Eighteen-free title

A phenylalanine sits in a loop of the target, a bacterial carboxymuconolactone decarboxylase-like domain-containing protein, directly before a second phenylalanine in a helix. The rest of the site considered here is mostly helical and mixes acidic, basic and small side chains. The binder was a nanobody of 126 residues. All structures and binding outcomes were computed with a model, and none was measured.

Target sequence: MREADDKVARGKERIEAMGKAFFVEALERNDAEMLKQMESLQDWAGRDGALLARIKTLMSLLGDAILGHAEGVRAIAQRARDQGATEQEIAETVRMAFLCAGLPGLVTGTHAFGK

Starting nanobody: QVQLVESGGGLVQAGGSLRLSCAASGRTRSIDVMGWFRQAPGKEREIVGAIYPKSGTTYYADSVRGRVTISRDYAQNTVYLQMNSLKPEDTAVYYCAALNLFLGSDDLDPEWYQYWGQGTQVTVSS

Computed backbone of the complex, before any changes:
């Protein structure tokens, strides 16, 4: 916002000497509480509860499909498999992407079946 | 957090091999993916490959496919990068990184990895 920030931080090229991603450093500098809460919420909300962690991961797969994040769908599908999700459970989650977001959701959701 | 320490870099002749190690400590149970990245002088950091530590499932960038292998010792929270048939263009600082997946994460994009090691230099002489 201020002119002192006119030099747009080139997030990706600032990674090279860092021990952290650009967005982590940005949050630490500008809103450290958000970074803390993000990590805490994932630990708290993501563990087994009334819904098993596997099911919550499939819900996140659906979210990425709806948002059009193909690489996210592939990665979260692998996390689901690591948590014991079957290919049939993944396929049914992709069916829900169609019901939730139409053909764009389905097309993005098919990245769950890729390598 | 998570702390990552790489080791095993050094100078090798073209055609040679190196094995890099990355030891993780701290909140390691939250790690979904361990990635290996490299950055040559004047270039952007690029993925070499990734491993999902619980299952051992791996991904390799096309530029290194067939020449590298990522493995893990899950009990010791350590991943390895075995590089064979090294070429001068493999010269770079190699980084280990850890990803706790959130909605929208991309395990091929370094911008999404939350924790990084300090890097280890690999130099391949012709």
């Amino acid at each position: 916002m201020r002119e002192a920030d006119d030099k747009v931080a080139r997030g990706k090229e600032r990674i090279e000497a860092m021990g952290k991603a650009f967005f982590v450093e940005a949050l630490e500098r500008n809103d450290a509480e958000m970074l803390k809460q993000m990590e805490s919420l994932q630990d708290w909300a993501g563990r087994d509860g009334a819904l098993l962690a596997r099911i919550k991961t499939l819900m996140s797969l659906l979210g990425d499909a709806i948002l059009g994040h193909a690489e996210g769908v592939r990665a979260i599908a692998q996390r689901a498999r690591d948590q014991g999700a079957t290919e049939q459970e993944i396929a049914e989650t992709v069916r829900m992407a169609f019901l939730c977001a139409g053909l764009p959701g389905l097309v993005t959701g098919t990245h769950a079946f890729g390598k | 957090q998570v702390q990552l320490v790489e080791s095993g870099g050094g100078l090798v002749q073209a055609g040679g091999s190196l094995r890099l190690s990355c030891a993780a400590s701290g909140r390691t149970r939250s790690i979904d993916v361990m990635g290996w990245f490299r950055q040559a002088p004047g270039k952007e950091r690029e993925i070499v490959g990734a491993i999902y530590p619980k299952s051992g499932t791996t991904y390799y960038a096309d530029s290194v496919r067939g020449r590298v292998t990522i493995s893990r010792d899950y009990a010791q929270n350590t991943v390895y990068l075995q590089m064979n048939s090294l070429k001068p263009e493999d010269t770079a600082v190699y980084y280990c990184a850890a990803l706790n997946l959130f909605l929208g994460s991309d395990d091929l994009d370094p911008e999404w990895y939350q924790y990084w090691g300090q890097g280890t230099q690999v130099t391949v002489s012709s």

Residues are numbered sequentially along each chain, without an antibody numbering scheme. Every substitution was made in the binder, on the best design so far, called the parent sequence. The starting nanobody had no reliably modelled position on the target.

The first trial combined p.Asp32Tyr in CDR1 with p.Asp109Gln and p.Trp112Val in CDR3. Predicted binding strength was lower than for the parent sequence. The variant removed negative charge and exchanged a large indole for a small branched side chain, but neither design could be placed with confidence, so contacts offered no explanation.

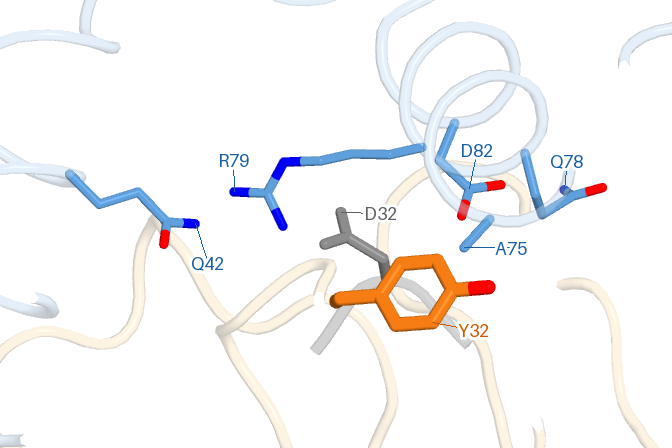
The p.Asp32Tyr substitution is shown with target Gln42, Ala75, Gln78, Arg79 and Asp82, with the old side chain gray, the new one orange and target residues blue. These views use one predicted model apiece and draw its polar contacts as dashes; the text goes by what most predictions agree on, which may be fewer bonds.

The second trial paired p.Asp32Asn with p.Asp109Trp. This variant was expected to bind less tightly than the parent sequence. Asparagine keeps the shape of aspartate without its charge, while tryptophan adds considerable bulk. The placement stayed uncertain, and the cost could not be assigned to either position.

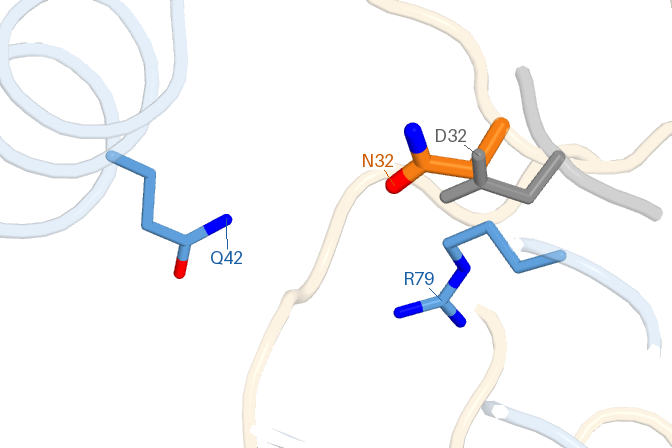
The p.Asp32Asn substitution is shown with target Gln42 and Arg79.

In the third trial, p.Ser55Glu in CDR2 and p.Leu101Asn in CDR3 were swapped in, and the nanobody ended up a weaker predicted binder. One added a charge and the other made a hydrophobic side chain polar, with no dependable interface to show which mattered.

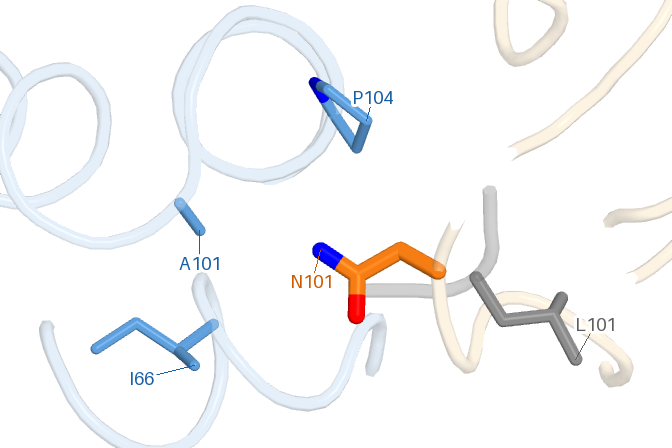
The p.Leu101Asn substitution is shown with target Ile66, Ala101 and Pro104, with the old binder laid onto the new pose.

The fourth trial tested p.Leu103Tyr alone in CDR3. Computed binding strength fell below that of the parent sequence. Leucine was thus preferred to the larger, more polar ring, although the binding geometry was too uncertain to say why.

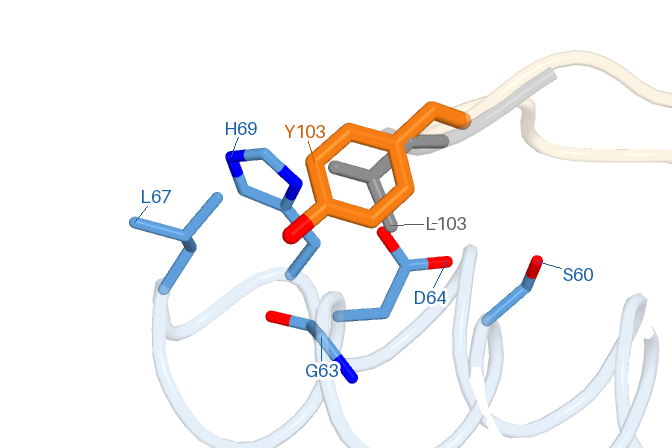
The p.Leu103Tyr substitution is shown with target Ser60, Gly63, Asp64, Leu67 and His69.

The fifth trial brought together p.Ser55Asn in CDR2 and p.Asn100Lys and p.Tyr115Lys in CDR3. The variant was predicted to hold the target less tightly than the parent sequence did. It gained positive charge and lost an aromatic ring, and it still had no settled position.

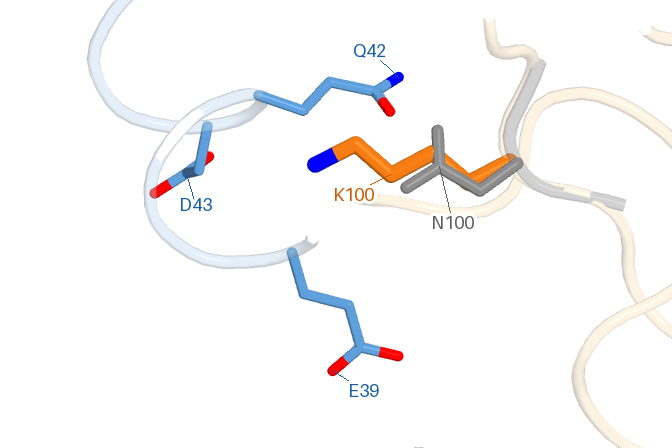
The p.Asn100Lys substitution is shown with target Glu39, Gln42 and Asp43.

The sixth trial put p.Ser55Tyr and p.Thr57Ser into CDR2, giving a weaker binder in the model. Enlarging one small hydroxyl-bearing side chain and trimming another left the placement unresolved. The starting nanobody remained the parent sequence.

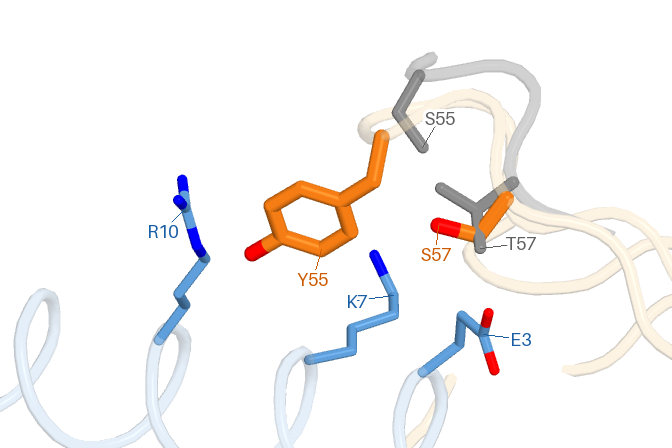
The p.Ser55Tyr and p.Thr57Ser substitutions are shown with target Glu3, Lys7 and Arg10, with the old binder laid onto the new pose.

The seventh trial made p.Tyr52Phe in CDR2. Predicted binding strength was higher than for the parent sequence. The nanobody now took up a well-defined position, with its Phe52 resting against target Ala75 and Gln78. Only a hydroxyl had been removed, which suggested that a wholly nonpolar ring better suited the alanine methyl and the hydrocarbon part of the glutamine. This variant became the parent sequence.

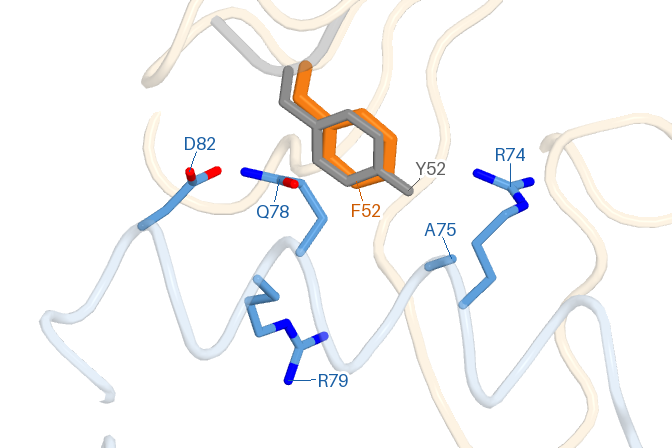
The p.Tyr52Phe substitution is shown with target Arg74, Ala75, Gln78, Arg79 and Asp82.

The eighth trial combined p.Asn100Arg, p.Leu108Lys and p.Glu111Phe, all in CDR3. The variant was expected to bind more tightly than the parent sequence. Binder Asn100 had only grazed target Gln42, whereas the longer arginine lay against it, hydrogen-bonded to it and formed a salt bridge with target Asp43. Binder Lys108 kept the leucine's contact with target Glu71 and added a salt bridge there, though it also met the like-charged target Arg74. Binder Glu111 had brushed target Ala21 and Phe23, while Phe111 settled against target Phe22, a natural partner for an aromatic ring. Any of these could have helped, and all were carried forward.

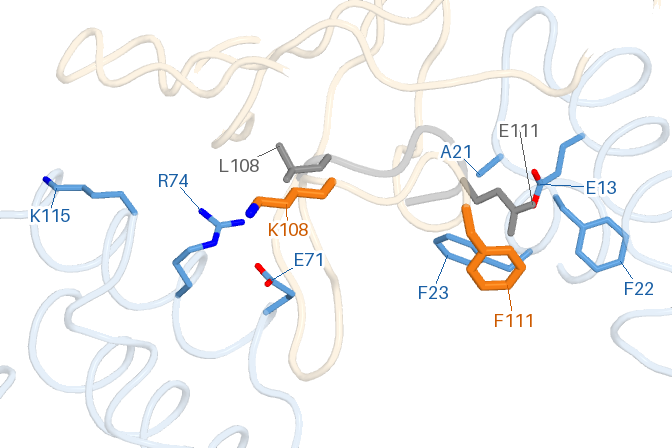
The p.Leu108Lys and p.Glu111Phe substitutions are shown with target Ala21, Phe22, Phe23, Glu71 and Arg74.

In the ninth trial, swapping in p.Leu101Met and p.Phe111Ala gave a weaker predicted binder. Binder Met101 kept the leucine's packing with target Ala75, Ile76 and Arg79 and its backbone hydrogen bond to Gln42, but lost the one to Arg79. Binder Ala111 gave up target Phe22 and only skimmed Ala21 and Phe23. Salt bridges from binder Arg27 to target Asp43 and binder Lys108 to target Glu71 also vanished. New contacts, including a salt bridge from binder Asp106 to target Arg74, apparently did not compensate. The missing ring was a plausible cause, though it was not tested alone.

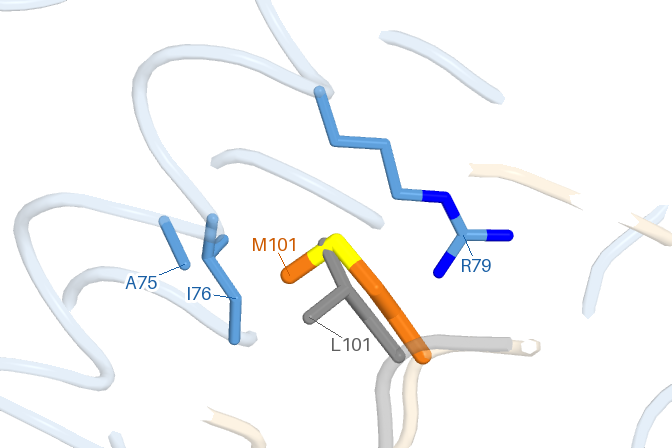
The p.Leu101Met substitution is shown with target Ala75, Ile76 and Arg79.

The tenth trial paired p.Phe52Ala with p.Arg100Lys. Computed binding strength was far below that of the parent sequence, and the model could no longer place the nanobody reliably. Alanine lacked the ring that had covered target Ala75 and Gln78. Lysine kept the positive charge but lacked the broad guanidinium group, with its many hydrogen-bond donors, of the arginine that had engaged target Gln42 and Asp43. Either loss might have been responsible.

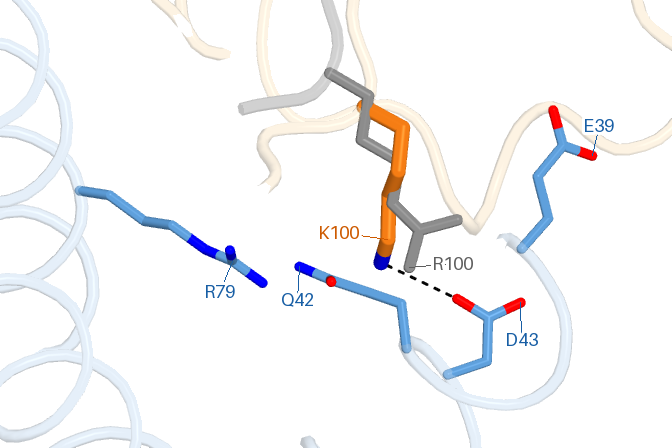
The p.Arg100Lys substitution is shown with target Glu39, Gln42, Asp43 and Arg79.

The eleventh trial returned to p.Leu103Tyr, now on a parent sequence with a defined interface. The variant was predicted to bind less tightly. Binder Leu103 had nestled against target Ser60, Gly63, Asp64 and Leu67, but tyrosine retained only Ser60, and binder Arg100 lost its hydrogen bond to target Gln42. A glycine leaves a shallow hollow on a helix, and the branched leucine probably fitted it better than a long, flat ring. The direction agreed with the fourth trial.

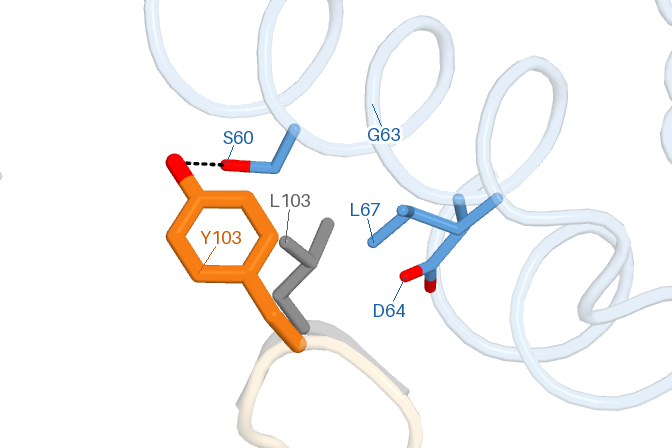
The p.Leu103Tyr substitution is shown with target Ser60, Gly63, Asp64 and Leu67.

The twelfth trial swapped p.Asp107Ile and p.Tyr113Asn into CDR3, and the nanobody ended up a much weaker binder in the model. Binder Asp107 had formed a salt bridge with target Arg74, despite lying near the like-charged Glu71. Isoleucine lost both interactions and made only glancing contact with target Ala75. At binder position 113, tyrosine and asparagine alike merely brushed target Ala21. A new backbone hydrogen bond joined binder Ser105 to target Gly72. The lost salt bridge was the most visible cost, but not necessarily the main one.

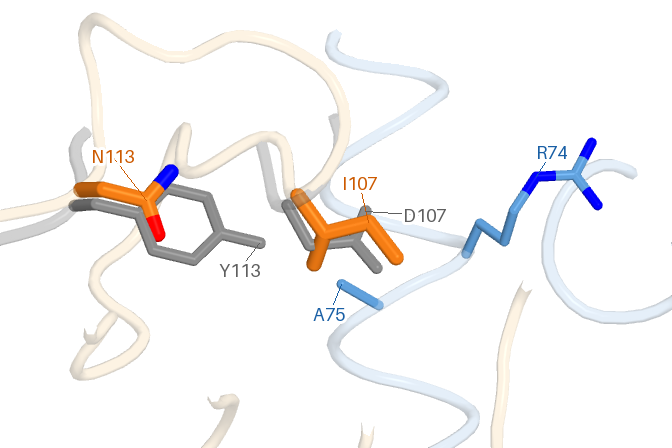
The p.Asp107Ile and p.Tyr113Asn substitutions are shown with target Arg74 and Ala75.

The thirteenth trial combined p.Phe52Tyr, p.Thr57Ser and p.Arg100Asn. Predicted binding strength was far lower than for the parent sequence. With its hydroxyl restored, the binder's ring at 52 left target Ala75 and lay against Gln78 and Asp82. Binder Ser57, a methyl short of threonine, kept only a faint contact with target Gln78. Binder Asn100 still hydrogen-bonded to target Gln42 but lost its packing there and the salt bridge to Asp43. Binder Asp107 gained contact with target Ala75. The result was consistent with the earlier preference for Phe52, though each substitution gave something up.

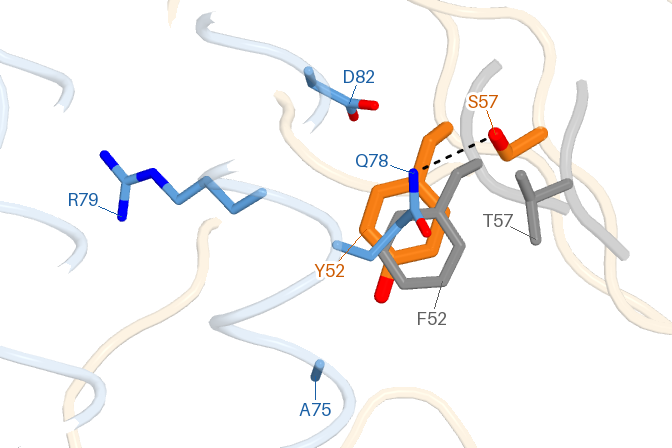
The p.Phe52Tyr and p.Thr57Ser substitutions are shown with target Ala75, Gln78, Arg79 and Asp82.

The fourteenth trial made p.Phe102His, p.Phe111Tyr and p.Trp112Arg in CDR3. The variant was expected to bind far less tightly than the parent sequence, and its position became uncertain. Binder Phe102 had rested on target Met38 and Gln42, binder Phe111 on target Phe22, and binder Trp112 on target Phe23. Each replacement was more polar, which may have suited these largely hydrophobic partners poorly, but their effects could not be separated.

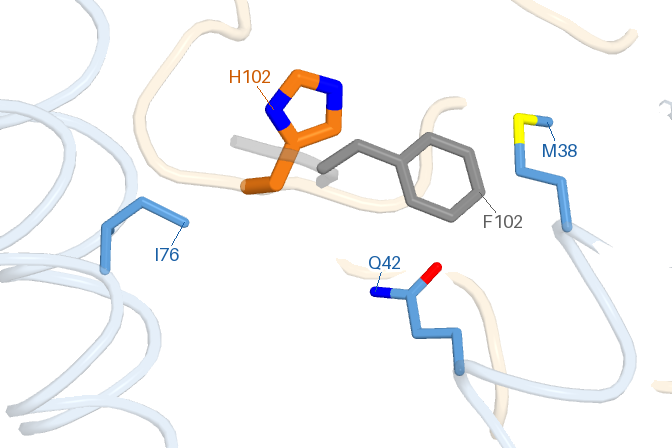
The p.Phe102His substitution is shown with target Met38, Gln42 and Ile76, with the variant laid onto the earlier design's pose.

The fifteenth trial swapped in p.Tyr113Lys alone, producing a much weaker predicted binder with no dependable placement. Binder Tyr113 had only grazed target Ala21, so its target contacts did not explain the drop. The ring may instead have supported the shape of CDR3. If so, its removal could also have contributed in the twelfth trial.

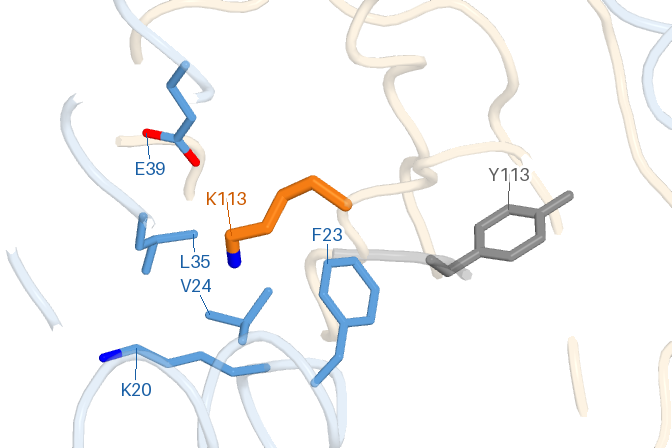
The p.Tyr113Lys substitution is shown with target Lys20, Phe23, Val24, Leu35 and Glu39, with the variant laid onto the earlier design's pose.

The sixteenth trial tested p.Lys108Met. Computed binding strength was about level with the parent sequence. Methionine only skimmed target Glu71 and Arg74, losing the lysine's salt bridge to the former but also its charge repulsion with the latter. Elsewhere, binder Arg45 gained a salt bridge with target Glu16, and binder Tyr59 met target Arg74 and Lys115. Gains and losses may have cancelled, so the lysine's salt bridge appeared dispensable. The parent sequence kept Lys108.

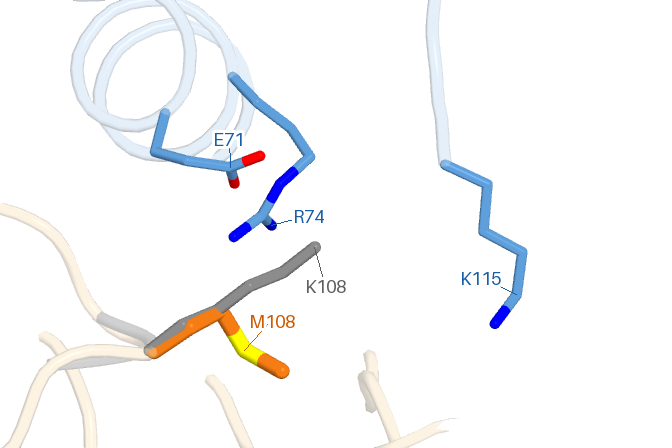
The p.Lys108Met substitution is shown with target Glu71, Arg74 and Lys115.

The seventeenth trial paired p.Arg29Phe with p.Ser30Arg in CDR1. The variant was predicted to bind more tightly than the parent sequence. Neither original residue had made steady contact with the target. Now binder Phe29 lay against target Asp43, and binder Arg30 formed salt bridges with target Glu39 and Asp43, which sit a helical turn apart. Moving the positive charge along by one position probably aimed it better at these acids, though the ring may have contributed too. The gain came even though binder Arg100 lost its hydrogen bond to target Gln42, and binder Leu101 its backbone bonds to target Gln42 and Arg79. Both substitutions were kept.

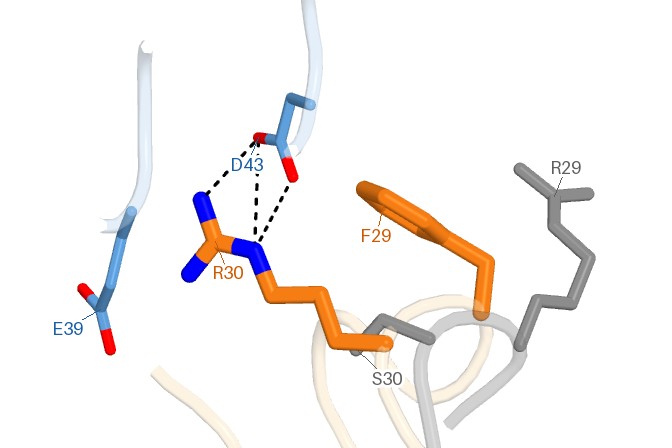
The p.Ser30Arg and p.Arg29Phe substitutions are shown with target Glu39 and Asp43.

In the eighteenth trial, p.Arg27Lys in CDR1 and p.Thr57Val in CDR2 were swapped in, and the nanobody ended up a stronger predicted binder. Neither side chain at binder position 27 touched the target consistently. Binder Val57 lay against target Gln78 as threonine had, with a methyl in place of the hydroxyl, and binder Leu103 lost contact with target Leu67. A more hydrophobic surface beside Gln78 may have helped, but the contacts did not clearly explain the gain. Both substitutions were kept.

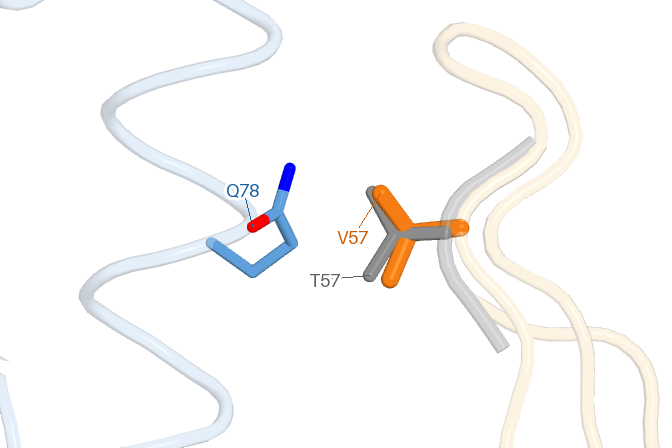
The p.Thr57Val substitution is shown with target Gln78.

That variant was the best design overall, with a confidently modelled interface and far better predicted binding than the starting nanobody. It carried p.Arg27Lys, p.Arg29Phe, p.Ser30Arg, p.Tyr52Phe, p.Thr57Val, p.Asn100Arg, p.Leu108Lys and p.Glu111Phe.

Final nanobody: QVQLVESGGGLVQAGGSLRLSCAASGKTFRIDVMGWFRQAPGKEREIVGAIFPKSGVTYYADSVRGRVTISRDYAQNTVYLQMNSLKPEDTAVYYCAALRLFLGSDDKDPFWYQYWGQGTQVTVSS

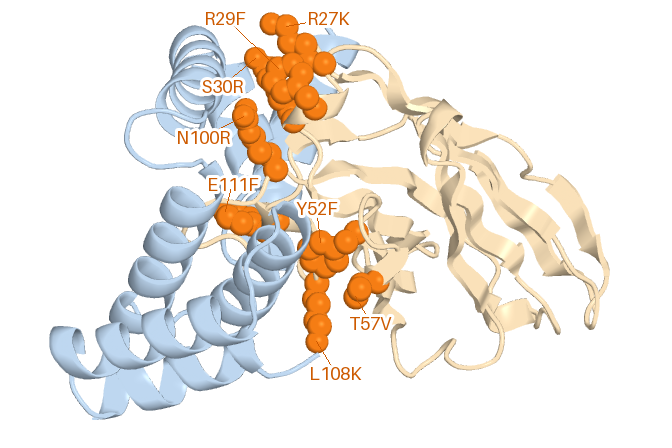
The whole final complex is shown with the target pale blue, the binder pale orange and the side chains that differ from the start as orange spheres.

The predictions favored a binder that matched the target's charged patches and covered its nonpolar ones. Target Glu39 and Asp43 were served by arginines at binder positions 30 and 100, with Phe29 alongside and binder Tyr115 hydrogen-bonding to Glu39. Target Arg79 and Arg74 paired with binder Asp32 and Asp107. Binder Phe52 and Val57 gave nonpolar cover to the surface around target Ala75 and Gln78, while binder Lys54 and Ser55 hydrogen-bonded at target Asp82. Leucines at binder positions 101 and 103 fitted against target Ile76 and Gly63, respectively, and binder Phe111, Trp112 and Trp116 gathered around target Phe22 and Phe23. Binder position 108 accepted lysine or methionine.

The clearest things to avoid, each seen in a single substitution, were tyrosine at binder position 52 or 103 and lysine in place of Tyr113. Less certainly, because the changes came in groups, the predictions argued against replacing binder Arg100 or Asp107, shrinking the rings at 52 and 111, or making the aromatic residues of CDR3 more polar.